# Side-chain substitutions in a minibinder against azurin

A surface made largely of methionines, aromatic rings and loops sets a binder two chemical tasks: covering nonpolar side chains, and finding partners for backbone groups that lose their water when buried. Such a site on azurin, a copper protein from Gammaproteobacteria, was the target of a 91-residue helical minibinder. All structures and binding effects described here came from computation, and none was measured.

Target sequence: MKFLYCGCLLLILIPSNVYADSCNIEVKVGDNMNFVPTALEVSATACKTVTINLTHTGTFPRNAMGHNWVLSTTENAQATAQDGWSAGLENQYLKSGDPRVIASTKIIGGGEGDSVSFNLSDLKVGGDYTFFCSFVGHFAMMQGKFTIIE

Starting binder sequence: QESKKDEKEFQKAFMKFQKKVQKAMENNNPDEAIKLIKDFAKKNGAGEIYKAVAKQLKFLKNGKSFFYAIQALFQDIFFYIMKKMKKKKKQ

Computed backbone of the complex, before any changes:
Amino acid sequence: MKFLYCGCLLLILIPSNVYADSCNIEVKVGDNMNFVPTALEVSATACKTVTINLTHTGTFPRNAMGHNWVLSTTENAQATAQDGWSAGLENQYLKSGDPRVIASTKIIGGGEGDSVSFNLSDLKVGGDYTFFCSFVGHFAMMQGKFTIIE
Amino acid sequence: QESKKDEKEFQKAFMKFQKKVQKAMENNNPDEAIKLIKDFAKKNGAGEIYKAVAKQLKFLKNGKSFFYAIQALFQDIFFYIMKKMKKKKKQ
């Protein structure tokens, strides 16, 4: 049975000048309560839809070191996080139907991943946006800047 | 003026609380650190924050991530209680 070996070798068919996919963004979270990177930049002319691919590279379980990626305006970020704490882990520590949440992944634990896609049409070039983890007690250390450029 | 006085008194109490937790951690006593956080949170109307983080703190208590969890939690508890104090004064 040799087809398993062929599947892995077909992932890289194009020379070294292949475009980075600026509309599919990789974000890592971990056991040190961190985002990597802490600043994201997307072009509104290059992207109408953005996908965030969140990966937890740690080993701790979801209920002890769970993380998500939640996008809001910077003005709303802290209140959105705080208002979600009573919603519990089962509801991703987010208030149900919270209009301040632009996009969110679910909360994931070590070794897991989740993705979210959203349109830039309701956002503004140069707008003030923050991404954060809504897991209770994480907001202060787990924030980053989401910037939209032309 | 009255809200400024209340905020100053809370800030002093919070600094004392932080020092007690730091001492417990320096003495390798994470169980005491967790107890101090529980008691402070309940006393100051933040018991729901402790309920939500209790499992996390107990899981992390013997590792490096405990320090990170404590530092983030200090800030979250501080701002949560300050927000409640300001809301009460508006009424």

Each trial altered the template, meaning the best design up to that point, and was compared with it. Substitutions always refer to the binder.

## Trial 1: Gln56Trp + Phe59Ile + Lys64Phe

Gln56Trp + Phe59Ile + Lys64Phe was predicted to diminish binding, and the variant could not be placed reliably. In helix 3 of the template, Gln56 lay against target Ala64 and hydrogen-bonded to His138, while Phe59 covered target Phe60, Pro61 and Ala64. Binder Lys64 only grazed target Asn32. Exchanging an amide for a bulky indole, or a broad ring for a branched chain, could each have spoiled the fit. The template was kept.

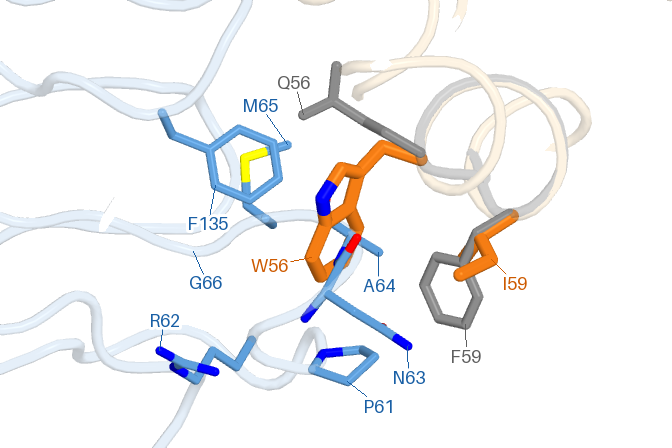
Gln56Trp and Phe59Ile, laid onto the template's pose near target Pro61, Ala64, Met65 and Phe135, with old side chains gray, new ones orange and target residues blue. Throughout, dashed lines are the polar contacts of just the one model drawn; some don't hold up in repeat predictions, and the text doesn't count them.

## Trial 2: Val53Leu + Leu73Glu + Phe79Leu

Computed binding went down with Val53Leu + Leu73Glu + Phe79Leu, which yielded no dependable pose and was dropped. Val53 had rested on target Val136. In helix 4, Leu73 had skimmed target Gly137, and Phe79 the target's Gln78 and Gln82. A carboxylate at 73 may have been costly to bury, although the simultaneous changes left the cause open.

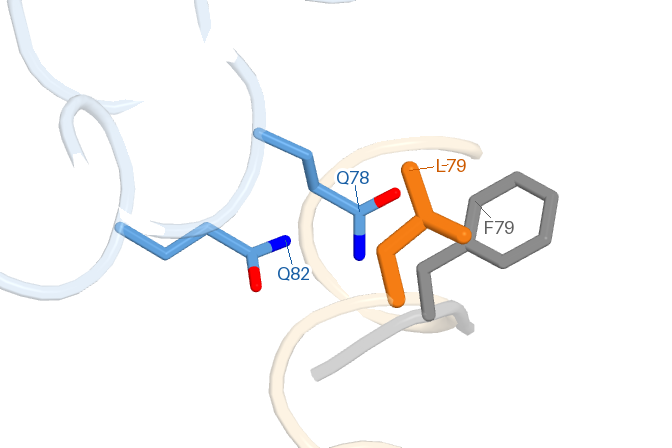
Phe79Leu beside target Gln78 and Gln82.

## Trial 3: Ile49Met + Ala72Lys + Phe79Tyr

With Ile49Met + Ala72Lys + Phe79Tyr, the modelled interface deteriorated and the binder's position became uncertain. Ile49 in helix 3 had leaned on target Trp85, Ala72 in helix 4 had met target Met141, and Phe79 was peripheral. A long, charged lysine plausibly fitted poorly where a methyl group had sat, but it was not tested alone. The template stood.

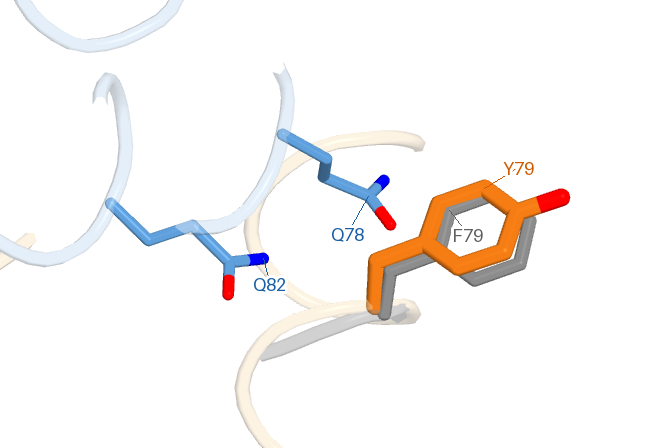
Phe79Tyr, laid onto the template's pose, with target Gln78 and Gln82.

## Trial 4: Asp76Asn

Asp76Asn lowered predicted affinity, left no trustworthy pose and was discarded. From helix 4, Asp76 had contacted target Trp85 and Gly137 and hydrogen-bonded to the backbone of Gly137 and His138. Asparagine is nearly the same size, but lacks the charge and replaces an acceptor oxygen with a donor. This suggested that the target loop, which leads into a short helix, presents backbone NH groups best served by a carboxylate.

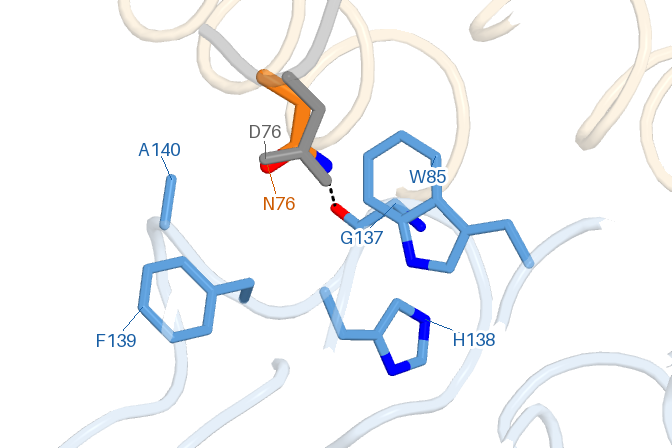
Asp76Asn with target Trp85 and the Gly137 to Ala140 segment.

## Trial 5: Gln75Gly

Gln75Gly was predicted to boost binding and became the template. Gln75 in helix 4 had pressed against target Ala140, which glycine hardly reached. Elsewhere, binder Tyr68 and Ala72 gained contact with target Met33, and Asp76 added a hydrogen bond to the backbone of target Phe139. Binder Lys55 left target Asn63, and the salt bridge from binder Lys83 to target Asp83 disappeared. Removing the side chain probably let helix 4 settle more closely, outweighing these losses and glycine's low helix propensity.

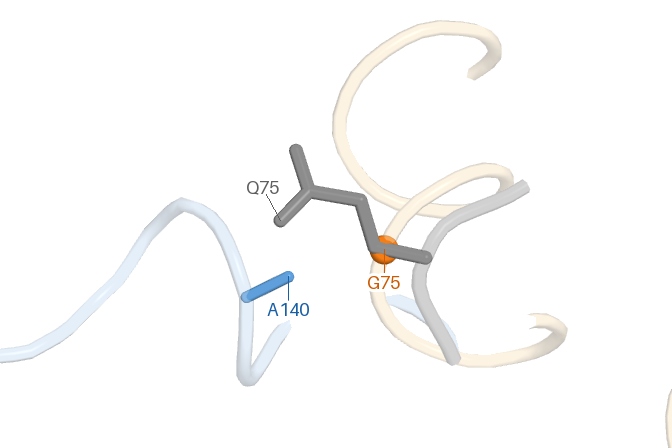
Gln75Gly opposite target Ala140.

## Trial 6: Ile49Leu + Ala69Leu + Ala72Ser

The modelled interaction became much stronger with Ile49Leu + Ala69Leu + Ala72Ser, and all three were carried forward. Leu49 retained the contact with target Trp85. In helix 4, Leu69 lay against target Met33, which alanine had scarcely reached. Ser72 gave up Met33 but stayed against target Met141 and hydrogen-bonded to the backbone of Gly137, His138 and Met141.

Binder Gln56 also gained contact with target Phe135 and a hydrogen bond to the Val136 backbone, while Asp76 lost its bond to Gly137. Better nonpolar coverage and a compact hydroxyl within reach of the loop could both have contributed, and their shares were not separated.

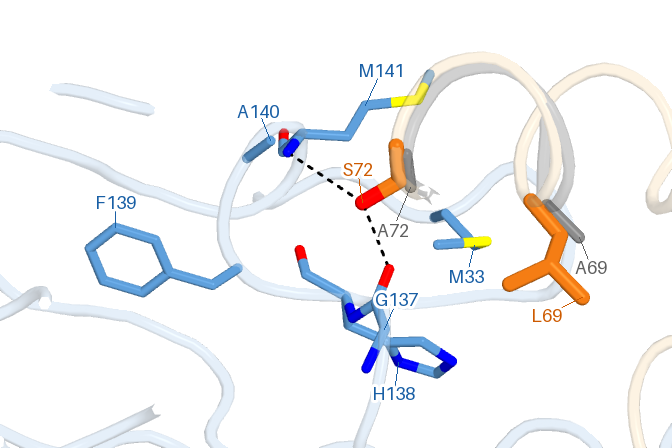
Ala72Ser and Ala69Leu with target Met33 and the Gly137 to Met141 segment.

## Trial 7: Gln56Lys + Phe59Ile + Lys83Asp

Predicted affinity fell sharply for Gln56Lys + Phe59Ile + Lys83Asp, which had no reliable placement and was set aside. Lysine cannot reproduce the mixed donor and acceptor character of Gln56, which had bonded to target Val136 and His138. Isoleucine offers less surface than Phe59 had spread over target Phe60, Pro61 and Ala64. Binder Lys83 had only brushed target Ala79 and Gln82. As in trial 1, positions 56 and 59 changed together, so neither could be blamed individually.

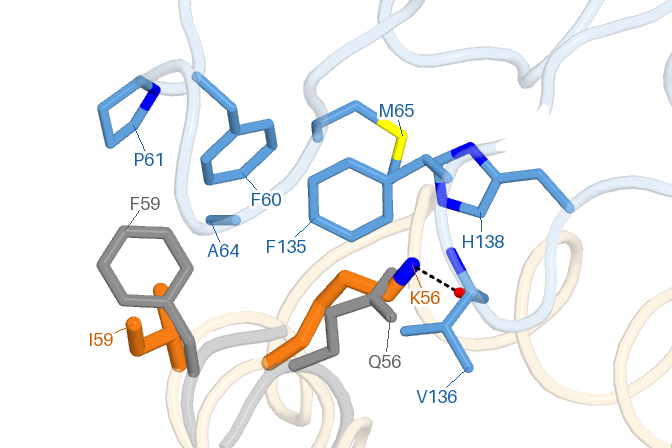
Gln56Lys and Phe59Ile among target Phe60, Pro61, Ala64, Phe135, Val136 and His138.

## Trial 8: Asp76Ser + Phe79Leu + Lys83Val

Asp76Ser + Phe79Leu + Lys83Val was predicted to diminish binding greatly, and no convincing pose emerged. Asp76 had been hydrogen-bonded to the backbone of target His138, Phe139 and Ala140, a span that a short, neutral serine would struggle to cover. Phe79 had rested on target Gln78, and Lys83 was marginal. Given trial 4, loss of the carboxylate was the likeliest cause. The template was retained.

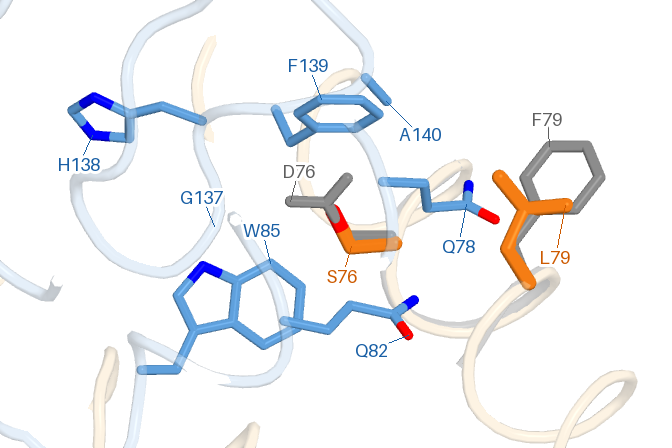
Asp76Ser and Phe79Leu, laid onto the template's pose, with target Gln78, Trp85 and Gly137 to Ala140.

## Trial 9: Leu49Phe + Phe59Tyr + Ser72Ile

Computed binding dropped steeply with Leu49Phe + Phe59Tyr + Ser72Ile, and the rejected variant had no well-defined position. Each substitution added bulk at an existing contact: 49 at target Trp85, 59 at target Phe60, Pro61 and Ala64, and 72 at target Met141. Isoleucine also removed the hydroxyl that had engaged the target backbone, so crowding and lost hydrogen bonds were both plausible.

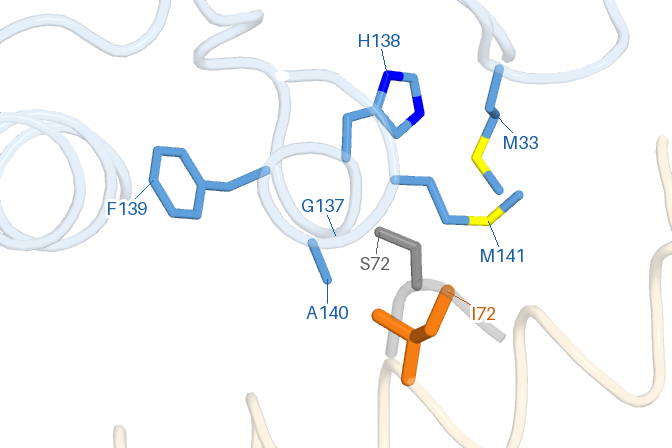
Ser72Ile near target Met33 and Gly137 to Met141.

## Trial 10: Met25Leu

Met25Leu left predicted affinity essentially unchanged and was not adopted. Neither side chain at this helix 1 position made lasting contact with azurin. Binder Gln71 gained contact with target Met141, without evident benefit.

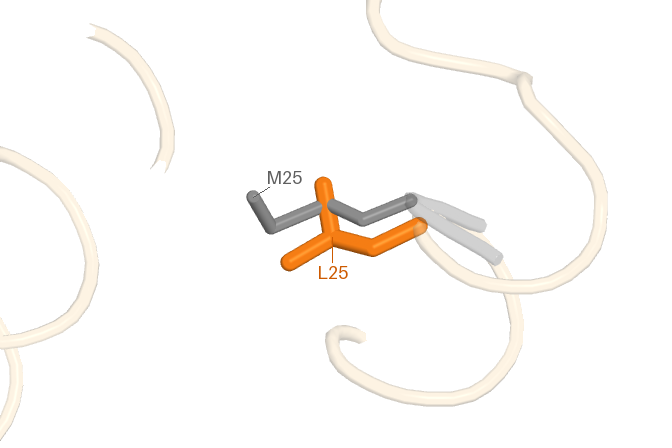
Met25Leu, with no target residue close enough to be drawn.

## Trial 11: Leu60Tyr + Leu69Thr + Phe79Val

The modelled interface deteriorated markedly with Leu60Tyr + Leu69Thr + Phe79Val, so the template stayed. In helix 3, Tyr60 kept leucine's contacts with target Phe60 and Met65 and added Ala64, including a backbone hydrogen bond. Val79 still met target Gln78, and binder Ser65 reached target Phe60. However, Thr69 only skimmed target Met33 and Met65, and Asp76 lost contact with target Phe139. Poorer coverage of Met33 may have outweighed the additions, and both threonine and valine are less suited to helices than the residues they replaced.

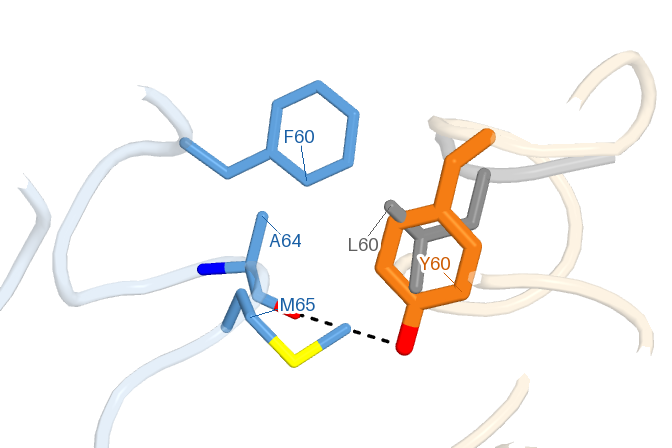
Leu60Tyr with target Phe60, Ala64 and Met65.

## Trial 12: Val53Ala + Gln71Asn + Phe79Tyr

Val53Ala + Gln71Asn + Phe79Tyr made the modelled interaction much weaker and was not kept. Ala53 largely withdrew from target Val136, while Asn71, like glutamine, hardly met target Met141. Tyr79 extended its contact from target Gln78 to Gln82. Binder Leu73 gained target Gly137, but Asp76 again lost Phe139. Thinner nonpolar contact at Val136 was one possible cause, though it was not isolated.

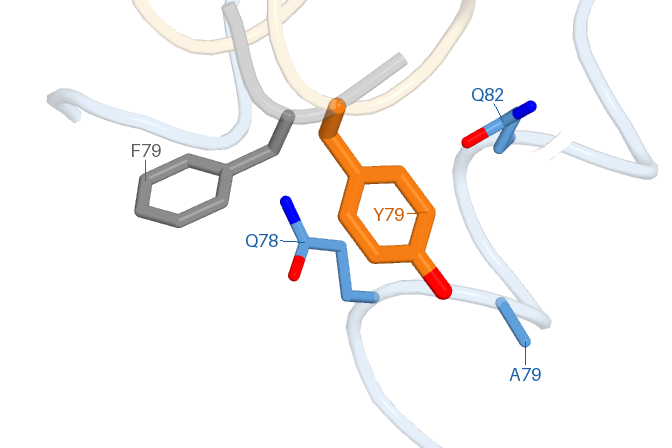
Phe79Tyr beside target Gln78, Ala79 and Gln82.

## Trial 13: Leu49Gly + Ser72Thr + Leu73Met

For Leu49Gly + Ser72Thr + Leu73Met, computed binding went far down, and the variant was discarded without a credible pose. Glycine removed the side chain that had met target Trp85. Threonine preserved a hydroxyl at 72, but its extra methyl may have crowded the target's Gly137 to Met141 segment. Leu73 had made only glancing contact with Gly137.

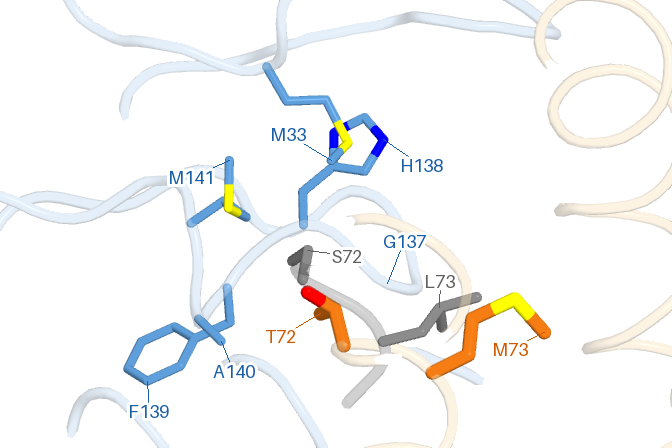
Ser72Thr and Leu73Met near target Met33 and Gly137 to Met141.

## Trial 14: Lys86Arg

Computed binding held about level with Lys86Arg, and the template was unchanged. The substitution conserved a positive charge in helix 4, where neither residue engaged azurin steadily.

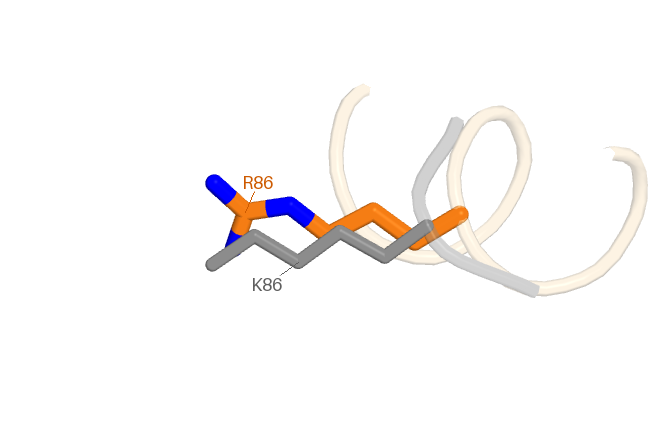
Lys86Arg, with no target residue near enough to appear.

## Trial 15: Ser72Asn

Ser72Asn caused a large fall in predicted affinity and was rejected. Asparagine contacted target Met33, His138 and Met141 and kept the hydrogen bond to the Met141 backbone, but lost those to Gly137 and His138. Binder Tyr68 also came away from Met141. This lone substitution implied that polarity was not enough and that size and geometry mattered, consistent with the variants carrying lysine, isoleucine or threonine here.

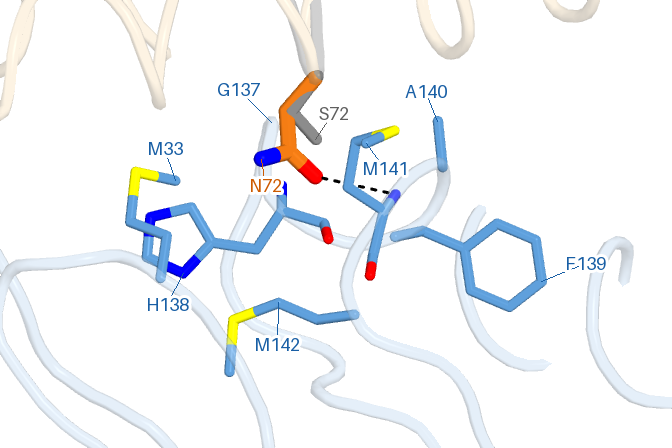
Ser72Asn with target Met33 and Gly137 to Met142.

## Trial 16: Asp6Glu + Gly63Thr + Lys83Ser

The modelled interface improved with Asp6Glu + Gly63Thr + Lys83Ser, which became the template. Thr63, in the loop between helices 3 and 4, reached target Phe60, where glycine had made no stable contact. Ser83 hydrogen-bonded to target Gln82, which lysine had merely grazed. Position 6 in helix 1 remained out of contact. The new interactions at opposite ends of helix 4 offered a reasonable explanation, although neither was tested separately.

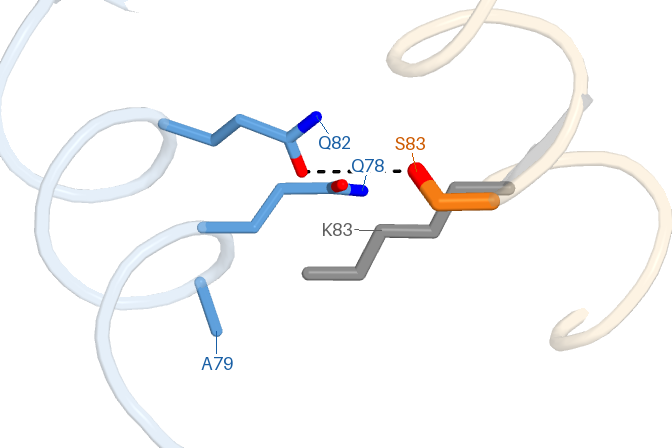
Lys83Ser beside target Gln78, Ala79 and Gln82.

## Trial 17: Gly47Glu + Ser65Ala + Phe79Leu

Gly47Glu + Ser65Ala + Phe79Leu made no appreciable difference to computed binding and was not carried forward. Position 47 in helix 3 stayed clear of azurin. In helix 4, Ala65 kept contact with target Phe60 but lost serine's hydrogen bond to the Asp31 backbone. Leu79 retained target Gln78, hydrogen-bonded to it through its own backbone, and reached target Phe139.

Asp76 regained its bond to target Gly137 but left Trp85, binder Leu60 left target Met65, and Ser83 lost its bond to target Gln82. Gains and losses apparently cancelled. The tolerance of Leu79 suggested that the accompanying substitutions drove the declines in trials 2 and 8.

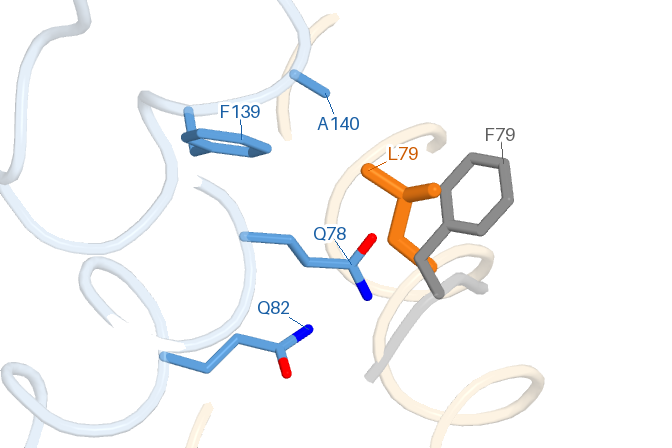
Phe79Leu with target Gln78, Gln82, Phe139 and Ala140.

## The resulting design

The best design overall came from trial 16 and carried Asp6Glu + Ile49Leu + Gly63Thr + Ala69Leu + Ala72Ser + Gln75Gly + Lys83Ser. Its interface was modelled with confidence, and its predicted affinity was far above that of the starting binder.

Final binder sequence: QESKKEEKEFQKAFMKFQKKVQKAMENNNPDEAIKLIKDFAKKNGAGELYKAVAKQLKFLKNTKSFFYLIQSLFGDIFFYIMSKMKKKKKQ

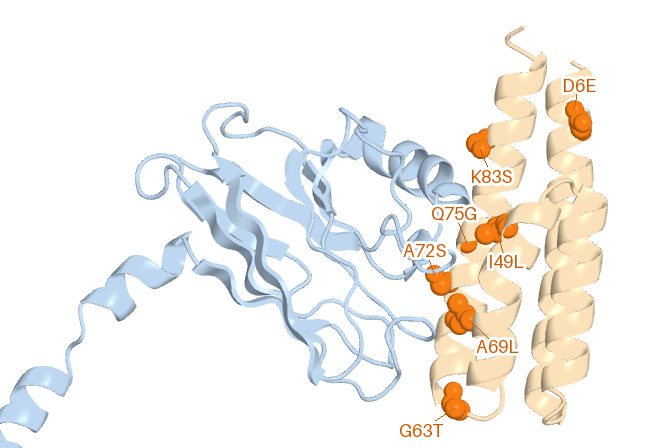
The whole final complex, with azurin pale blue, the binder pale orange and side chains that differ from the start as orange spheres.

## What the predictions favored at this site

The predictions favored closely fitted polar groups on helix 4 facing the target's Gly137 to Met141 backbone: a carboxylate at binder position 76 and a small hydroxyl at 72. Asparagine was disfavored at both. Glycine was preferred to glutamine at 75, opposite target Ala140. These positions had the firmest evidence, because each was changed alone.

Around them, the models favored nonpolar coverage. Binder Leu49 and Tyr80 met target Trp85, Ala52 met Val136, and Tyr68 and Leu69 met Met33. Binder Phe59, Leu60 and Thr63 gathered around target Phe60. Binder Gln56 supplied an amide for target Val136 and His138, and Ser83 a short polar partner for target Gln82. Position 79 accepted phenylalanine or leucine.

The changes to avoid, according to the predictions, were removing the charge at 76 and enlarging the side chain at 72. Combinations that shrank the nonpolar residues at 49, 53 or 69, or replaced Gln56 and Phe59 together, were also disfavored, though individual responsibility remained uncertain.